Student: The target is a pyridoxamine 5'-phosphate oxidase N-terminal domain-containing protein from the Terrabacteria group, and the design is a 92-residue minibinder.

Target: MGEFDARARFGRASVARLATVSPGGQPHLVPVVFALAQGPDADHDADPDVVYTAVDAKPKTTRRLRRLANIDANPQVSLLADHYADDWTRLWWVRADGLATIHRDGPALDTGYRLLRAKYPQYQSVPLDGPVIAIAVRRWSGWAP

Starting design: SEATREGFEALLKEVENPKDRERLSRILARAANASPEEKSEAARILRKTFVQREPGEEPMPDADVFRSLAALKGNDKIKAGGQALVELFVNN

The predicted pose of the binder on its target:
Amino acid sequence: MGEFDARARFGRASVARLATVSPGGQPHLVPVVFALAQGPDADHDADPDVVYTAVDAKPKTTRRLRRLANIDANPQVSLLADHYADDWTRLWWVRADGLATIHRDGPALDTGYRLLRAKYPQYQSVPLDGPVIAIAVRRWSGWAP
Amino acid sequence: SEATREGFEALLKEVENPKDRERLSRILARAANASPEEKSEAARILRKTFVQREPGEEPMPDADVFRSLAALKGNDKIKAGGQALVELFVNN
């Protein structure tokens, strides 16, 4: 199931749910907008797919949103995108499991901003100036009838 | 230890409110003997200083305030202060 068009379905989704784990082990879930950068189809191990999402974290590097503190303590994260319809033949979900890194400058920040601006016109007027979470996808899982 | 003292000084330096800084300084000076109330007060001050709270979120639990500082990337002195507080306030 994991290889069935899951990346394309996930990449087209408008919202995913980001799961992180607190230092004490508590699951944390928040909705995020995101952009998928697909690696070359022939070599996923060398160039993993990367999911980018930005957070509205403000000016001191020592003050962190819950999700950023969680990632510092445990970089293992998951992202879920899904679709519900009353016609249950049209249901699906896709999960990306991966390792997160937080970027405040450099190429991953620049790539994340570029892809997010390309996917969401709202960023033409909403500021995009916070850190970027880059998630190197290690495993895709998915389901559709 | 010297790492602990420098870590505590780094924590105090970030506290903006002078009354909170003085309260935290007194708690840290006797951290090995801090009461539960003093530990809770330290967590309150450090949460206000180091955690950006999203609307609708519950406050980070006290133990996780200390643990998140101990796991912090990019500031070794604050990390050392957090590590000392985990040892003194969470593990003991």

How does the binder sit?

Tutor: The structures and the changes in binding described here all come from prediction, with none measured. The binder covers the target's basic stretch from K58 to R67. Binder F50, in helix 3, and Q52, in the following loop, pair backbone to backbone with target R64, while binder E54 and E57 form salt bridges with target R67 and R66. In helix 4, binder D64 meets target S22, P23 and G24, and binder A71 rests against target A73. This design is our first baseline.

Student: What happens with K48D and Q52E?

Tutor: The mutant ranks far lower. Binder K48 hydrogen-bonds to target R63 through its backbone, and binder Q52 bonds to the backbone of target D56 and K58. After the replacements, the binder has no reliable placement. Losing glutamine's hydrogen-bond donor may matter, but the two effects cannot be separated.

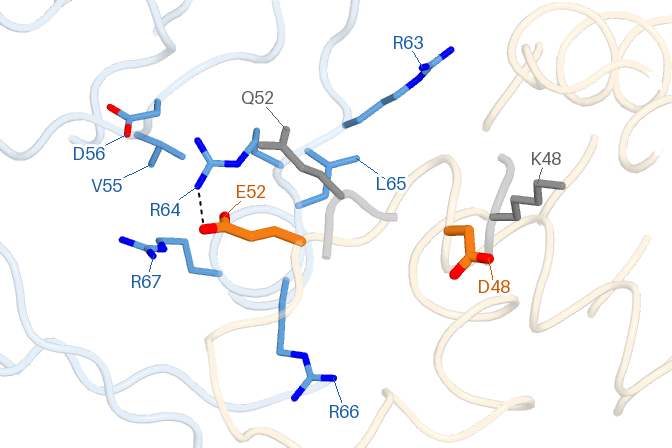
Q52E and K48D near target D56 and R63 to R67, with old side chains gray, new ones orange and target residues blue. The close-ups each come from a single predicted structure, whose polar contacts are dashed; the text counts only contacts that most of the models share.

Student: And T49I with K73M?

Tutor: That also ranks far lower. Binder T49, in helix 3, only grazes target R63, whereas loop residue K73 lies against target D72 and bonds to its backbone. Both become hydrophobic, and no dependable complex emerges to show which is responsible.

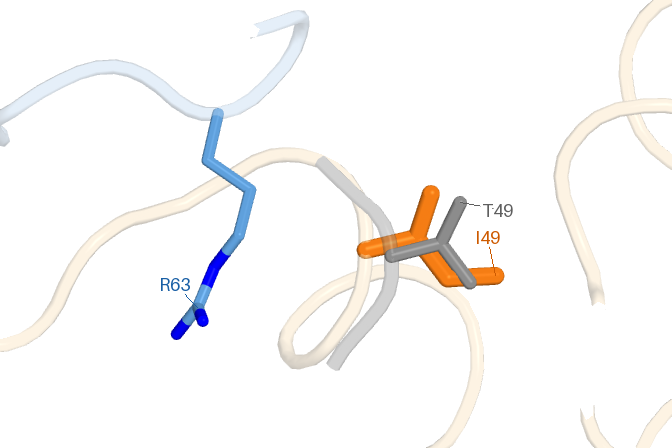
T49I beside target R63.

Student: What about E54M and L69I?

Tutor: This pair ranks lower. Methionine keeps the binder loop against target L65 but gives up the salt bridge to target R67, a plausible cost despite new contacts with target T62. Binder position 69, in helix 4, merely brushes target R64 either way.

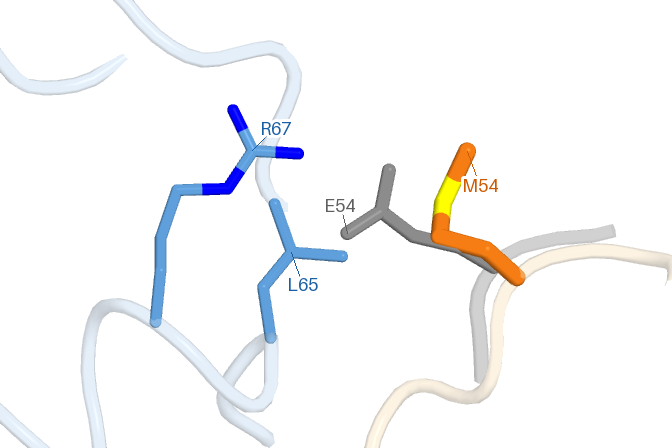
E54M with target L65 and R67.

Student: How do Q52Y and E54L fare?

Tutor: They rank far lower. The replacements remove the amide near the target's D56 and K58 backbone and the acid paired with target R67. Those losses may explain it, though the mutant's position is too uncertain to read new contacts.

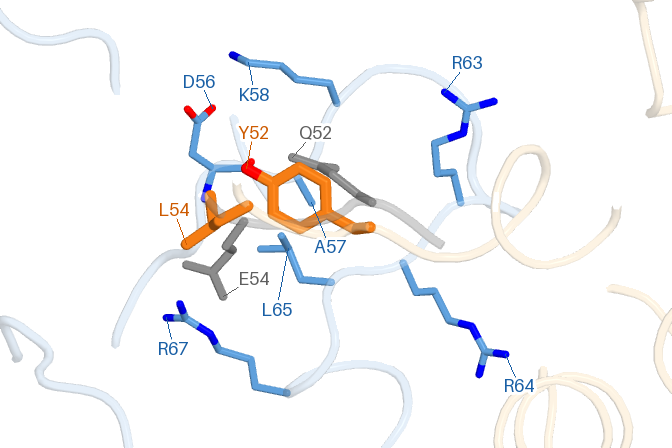
Q52Y and E54L laid onto the earlier design's pose, near target D56, K58, L65 and R67.

Student: What does R53E do?

Tutor: It ranks higher and becomes the baseline. Binder R53, in the loop, has no steady partner, while glutamate forms a salt bridge with target R66. Turning a positive charge negative suits this basic surface, and apparently outweighs the lost bond from binder Q52 to target K58.

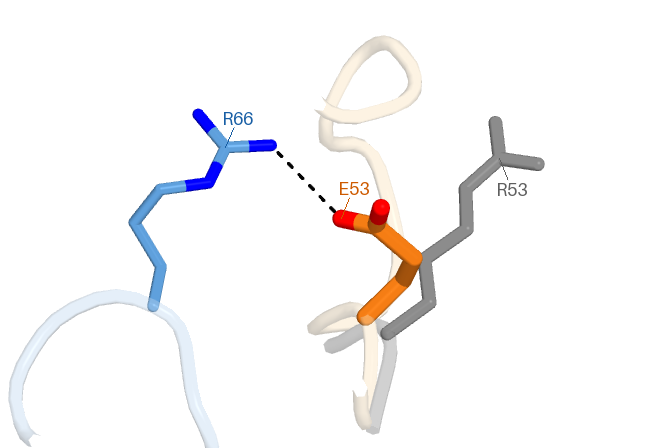
R53E beside target R66.

Student: With E53 in place, what about L69R and A71K?

Tutor: The mutant ranks far lower. In the baseline, binder L69 skims target R64 and binder A71 fits against target A73. With two long, positive side chains there, no convincing arrangement is found. Crowding or charge repulsion could be responsible.

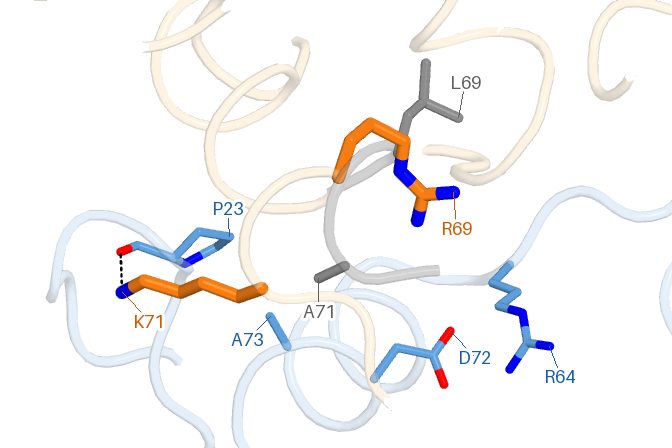
A71K and L69R near target P23, R64, D72 and A73.

Student: And L72R?

Tutor: It ranks about level, so the baseline stays. Like leucine, arginine in this binder loop lies against target R64, and it adds a hydrogen bond to the backbone of target T62. That gain may be offset by the like charge of target R64 and the loss of binder S68's backbone bond to that residue.

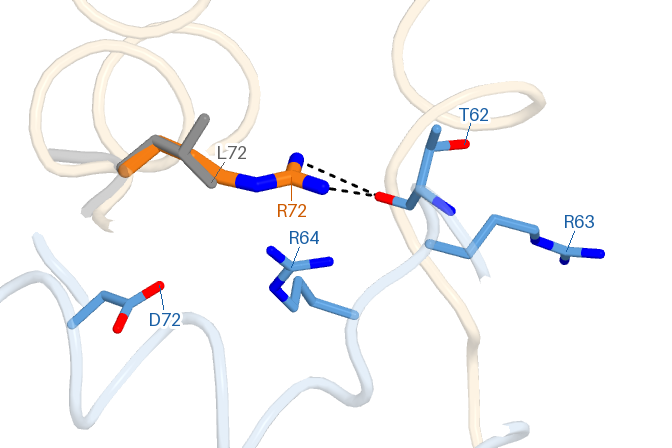
L72R among target T62, R63, R64 and D72.

Student: What comes of V51F with E57D?

Tutor: This mutant ranks higher, and both loop replacements carry forward. Valine hardly reaches the target, whereas phenylalanine settles against target R64 and A69. Binder D57 keeps the hydrogen bond to target H28 but loses the salt bridge to target R66. Better packing is a reasonable guess, although neighbouring contacts also shift and neither replacement appears alone.

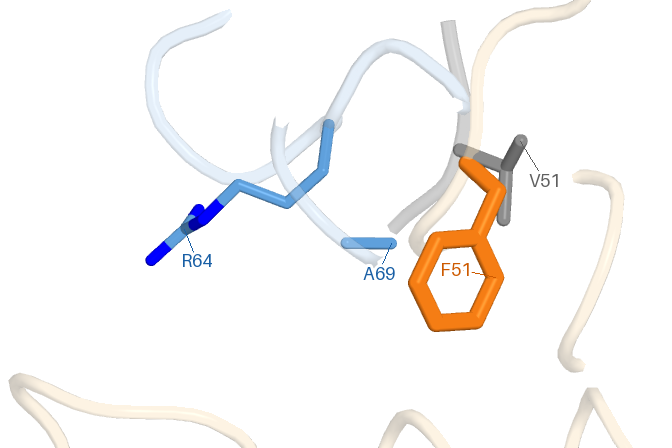
V51F with target R64 and A69.

Student: Suppose D57E comes with A71I?

Tutor: The result ranks far lower. Binder position 57 still bonds to target H28, and isoleucine touches target D72 as well as A73. Elsewhere, contacts with target K58, K60 and R64 are lost, including binder E16's salt bridge to K60. Extra bulk at 71 may shift the binder, but the longer acid could contribute.

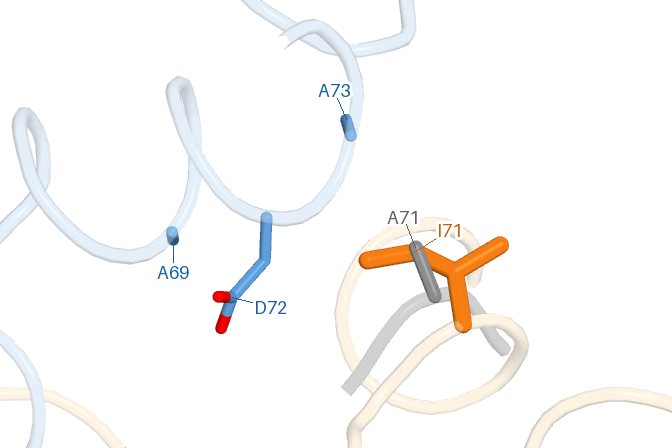
A71I near target A69, D72 and A73.

Student: What about D64T alone?

Tutor: It ranks far lower. Binder D64 hydrogen-bonds to target S22 and the backbone of G24 while resting on P23. With threonine, the binder cannot be placed with confidence. A neutral, branched side chain probably cannot reproduce aspartate's fit to this target loop.

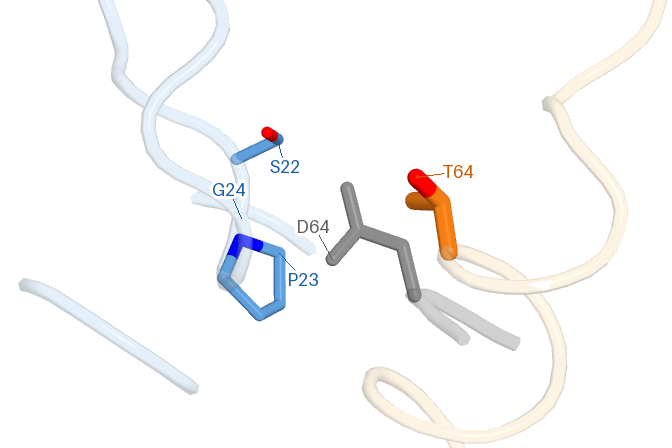
D64T beside target S22, P23 and G24.

Student: How does K48D do alongside Q52Y?

Tutor: That combination ranks lower. Binder K48 now only brushes target R63, and aspartate gains a backbone bond there. Tyrosine keeps the backbone pairing with target R64 and spreads over target P59 and R63 to L65, leaving K58. These contacts do not readily explain the drop.

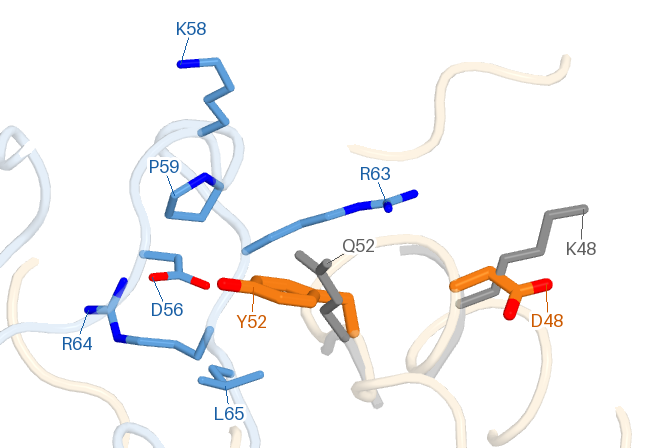
Q52Y and K48D near target K58, P59 and R63 to L65.

Student: And E54D together with L72R?

Tutor: Together they rank higher, giving a new baseline. The shorter binder D54 keeps the salt bridge to target R67 without leaning on target L65. Binder R72 again bonds to the backbone of target T62, close to target R64. Since L72R alone makes little difference on an earlier baseline, the shorter acid or the combination may be what helps.

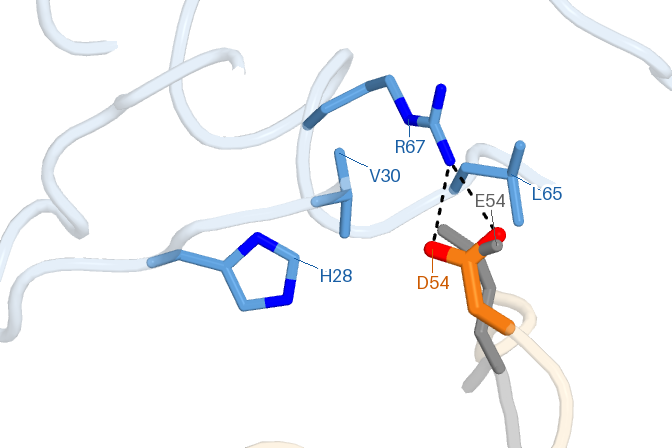
E54D with target H28, V30, L65 and R67.

Student: What happens with D64M and K73Y?

Tutor: The mutant ranks far lower. Methionine cannot supply aspartate's hydrogen bonds to target S22 and G24, and tyrosine replaces the lysine lying against target D72. No trustworthy placement results. This agrees with D64T, though K73Y may add its own cost.

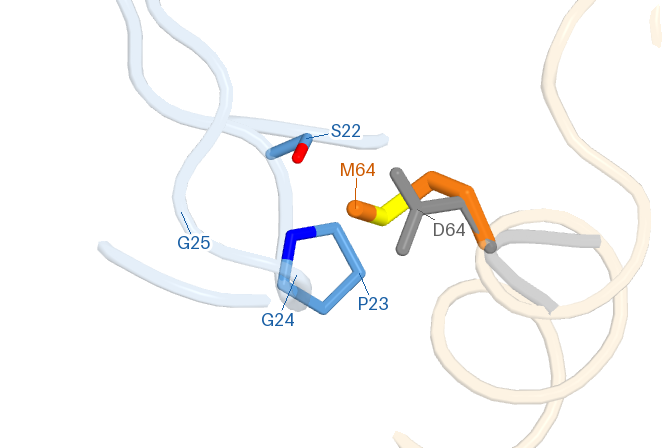
D64M laid onto the earlier design's pose, beside target S22 to G25.

Student: How about M60E?

Tutor: It ranks lower. Either side chain in this binder loop lies against target R66, but with glutamate, that arginine loses its salt bridge to binder E53 and its bond to the backbone of binder E58. Another acid seems to disturb an arginine that already has partners.

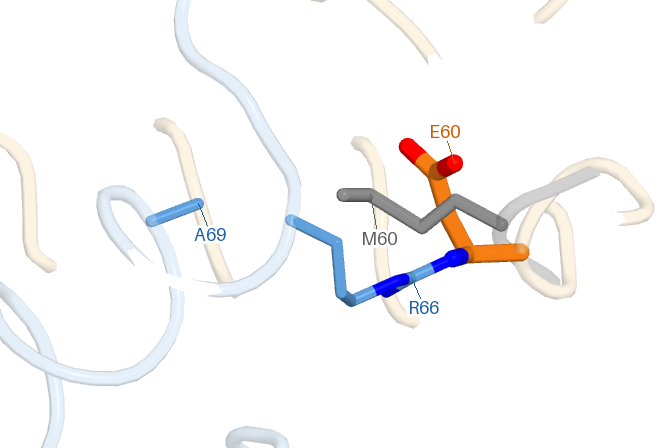
M60E near target R66 and A69.

Student: What of Q52E with the binder's R67E?

Tutor: Those rank lower too. Binder E52 retains glutamine's contacts with target R63, R64 and L65. In helix 4, binder E67 still touches target P23 but no longer G24. The contact changes are small and leave the cause unclear.

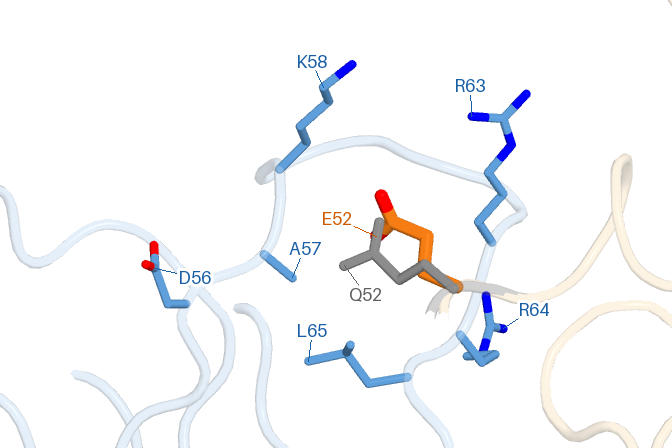
Q52E among target D56 to K58 and R63 to L65.

Student: And S68R?

Tutor: This replacement ranks far lower. Serine, in helix 4, scarcely meets target P23 and A69. Arginine presses against both, reaches target S22 and bonds to target N70, but brings its charge near target R66. Binder D64 loses its bond to target S22, and binder M60 leaves target R66. The new contacts appear to displace more useful ones.

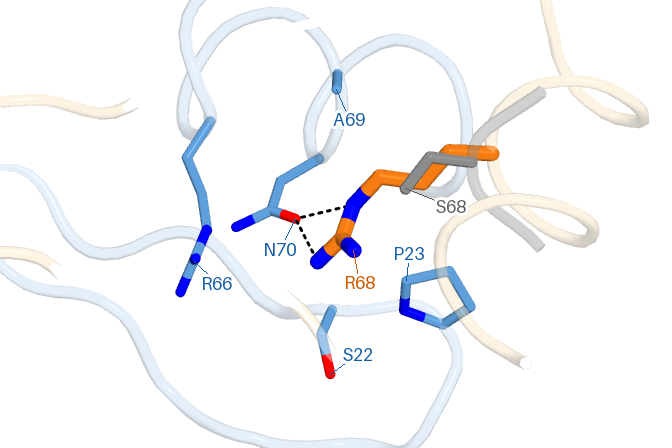
S68R with target S22, P23, R66, A69 and N70.

Student: What do F51E and D54W give?

Tutor: They give a mutant that ranks far lower. Binder position 51 trades its contacts with target R63 and A69 for a salt bridge to target R66, which loses its bridge to binder E53. Tryptophan only grazes target L65 and R67, so aspartate's salt bridge disappears too. Both replacements plausibly hurt.

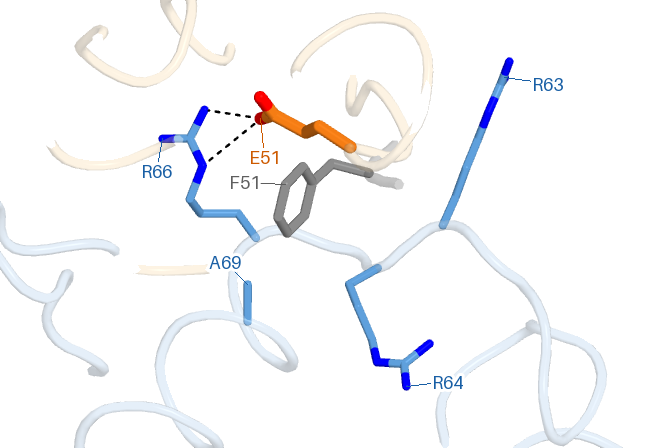
F51E near target R63, R64, R66 and A69.

Student: And F50Q with the binder's R67W?

Tutor: The pair ranks lower. Binder Q50 preserves the backbone pairing with target R64, and binder W67 still covers target P23 and G24. The cost may be indirect, since binder M60 comes away from target R66 and binder R72 loses its bond to target T62.

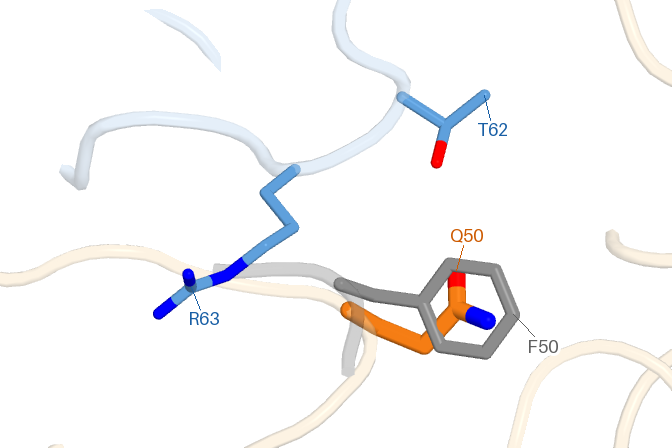
F50Q beside target T62 and R63.

Student: Which design ranks highest overall?

Tutor: The one carrying V51F, R53E, E54D, E57D and L72R. It ranks far higher than the start in predicted binding, and its interface is modelled with confidence.

Final design: SEATREGFEALLKEVENPKDRERLSRILARAANASPEEKSEAARILRKTFFQEDPGDEPMPDADVFRSLAARKGNDKIKAGGQALVELFVNN

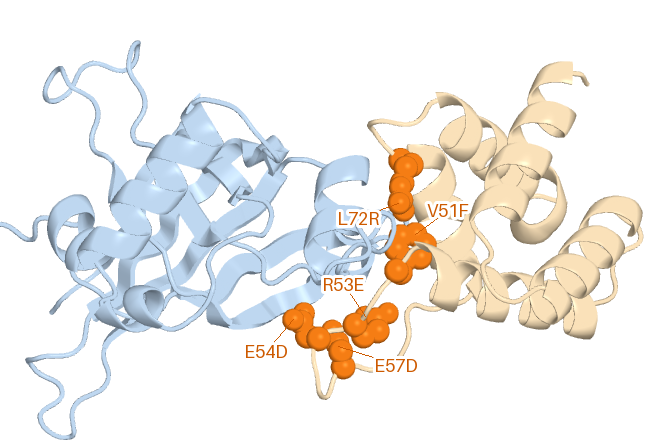
The whole final complex, with the target pale blue, the binder pale orange and side chains that differ from the start as orange spheres.

Student: So what does this target want from a binder?

Tutor: The predictions favor an acidic loop with a partner for each acid: binder E53 for target R66, D54 for target R67 and D57 for target H28. Beside it, binder F50 and Q52 pair with the backbone of target R64, and every mutant replacing either ranks lower, though always with a second replacement. Hydrophobic side chains suit binder position 51, against target A69, and position 60, against target R66.

In helix 4, they favor aspartate at binder position 64 for the target's S22 to G24 turn, and small residues at 68 and probably 71. Binder position 72 accepts leucine or arginine, and K73 is best kept against target D72, on the weaker evidence of paired replacements. They disfavor bulky positive residues at 68 to 71, hydrophobic replacements for the acid at 54, and extra acids competing for target R66. Added contacts seem worth little when they disrupt these pairings.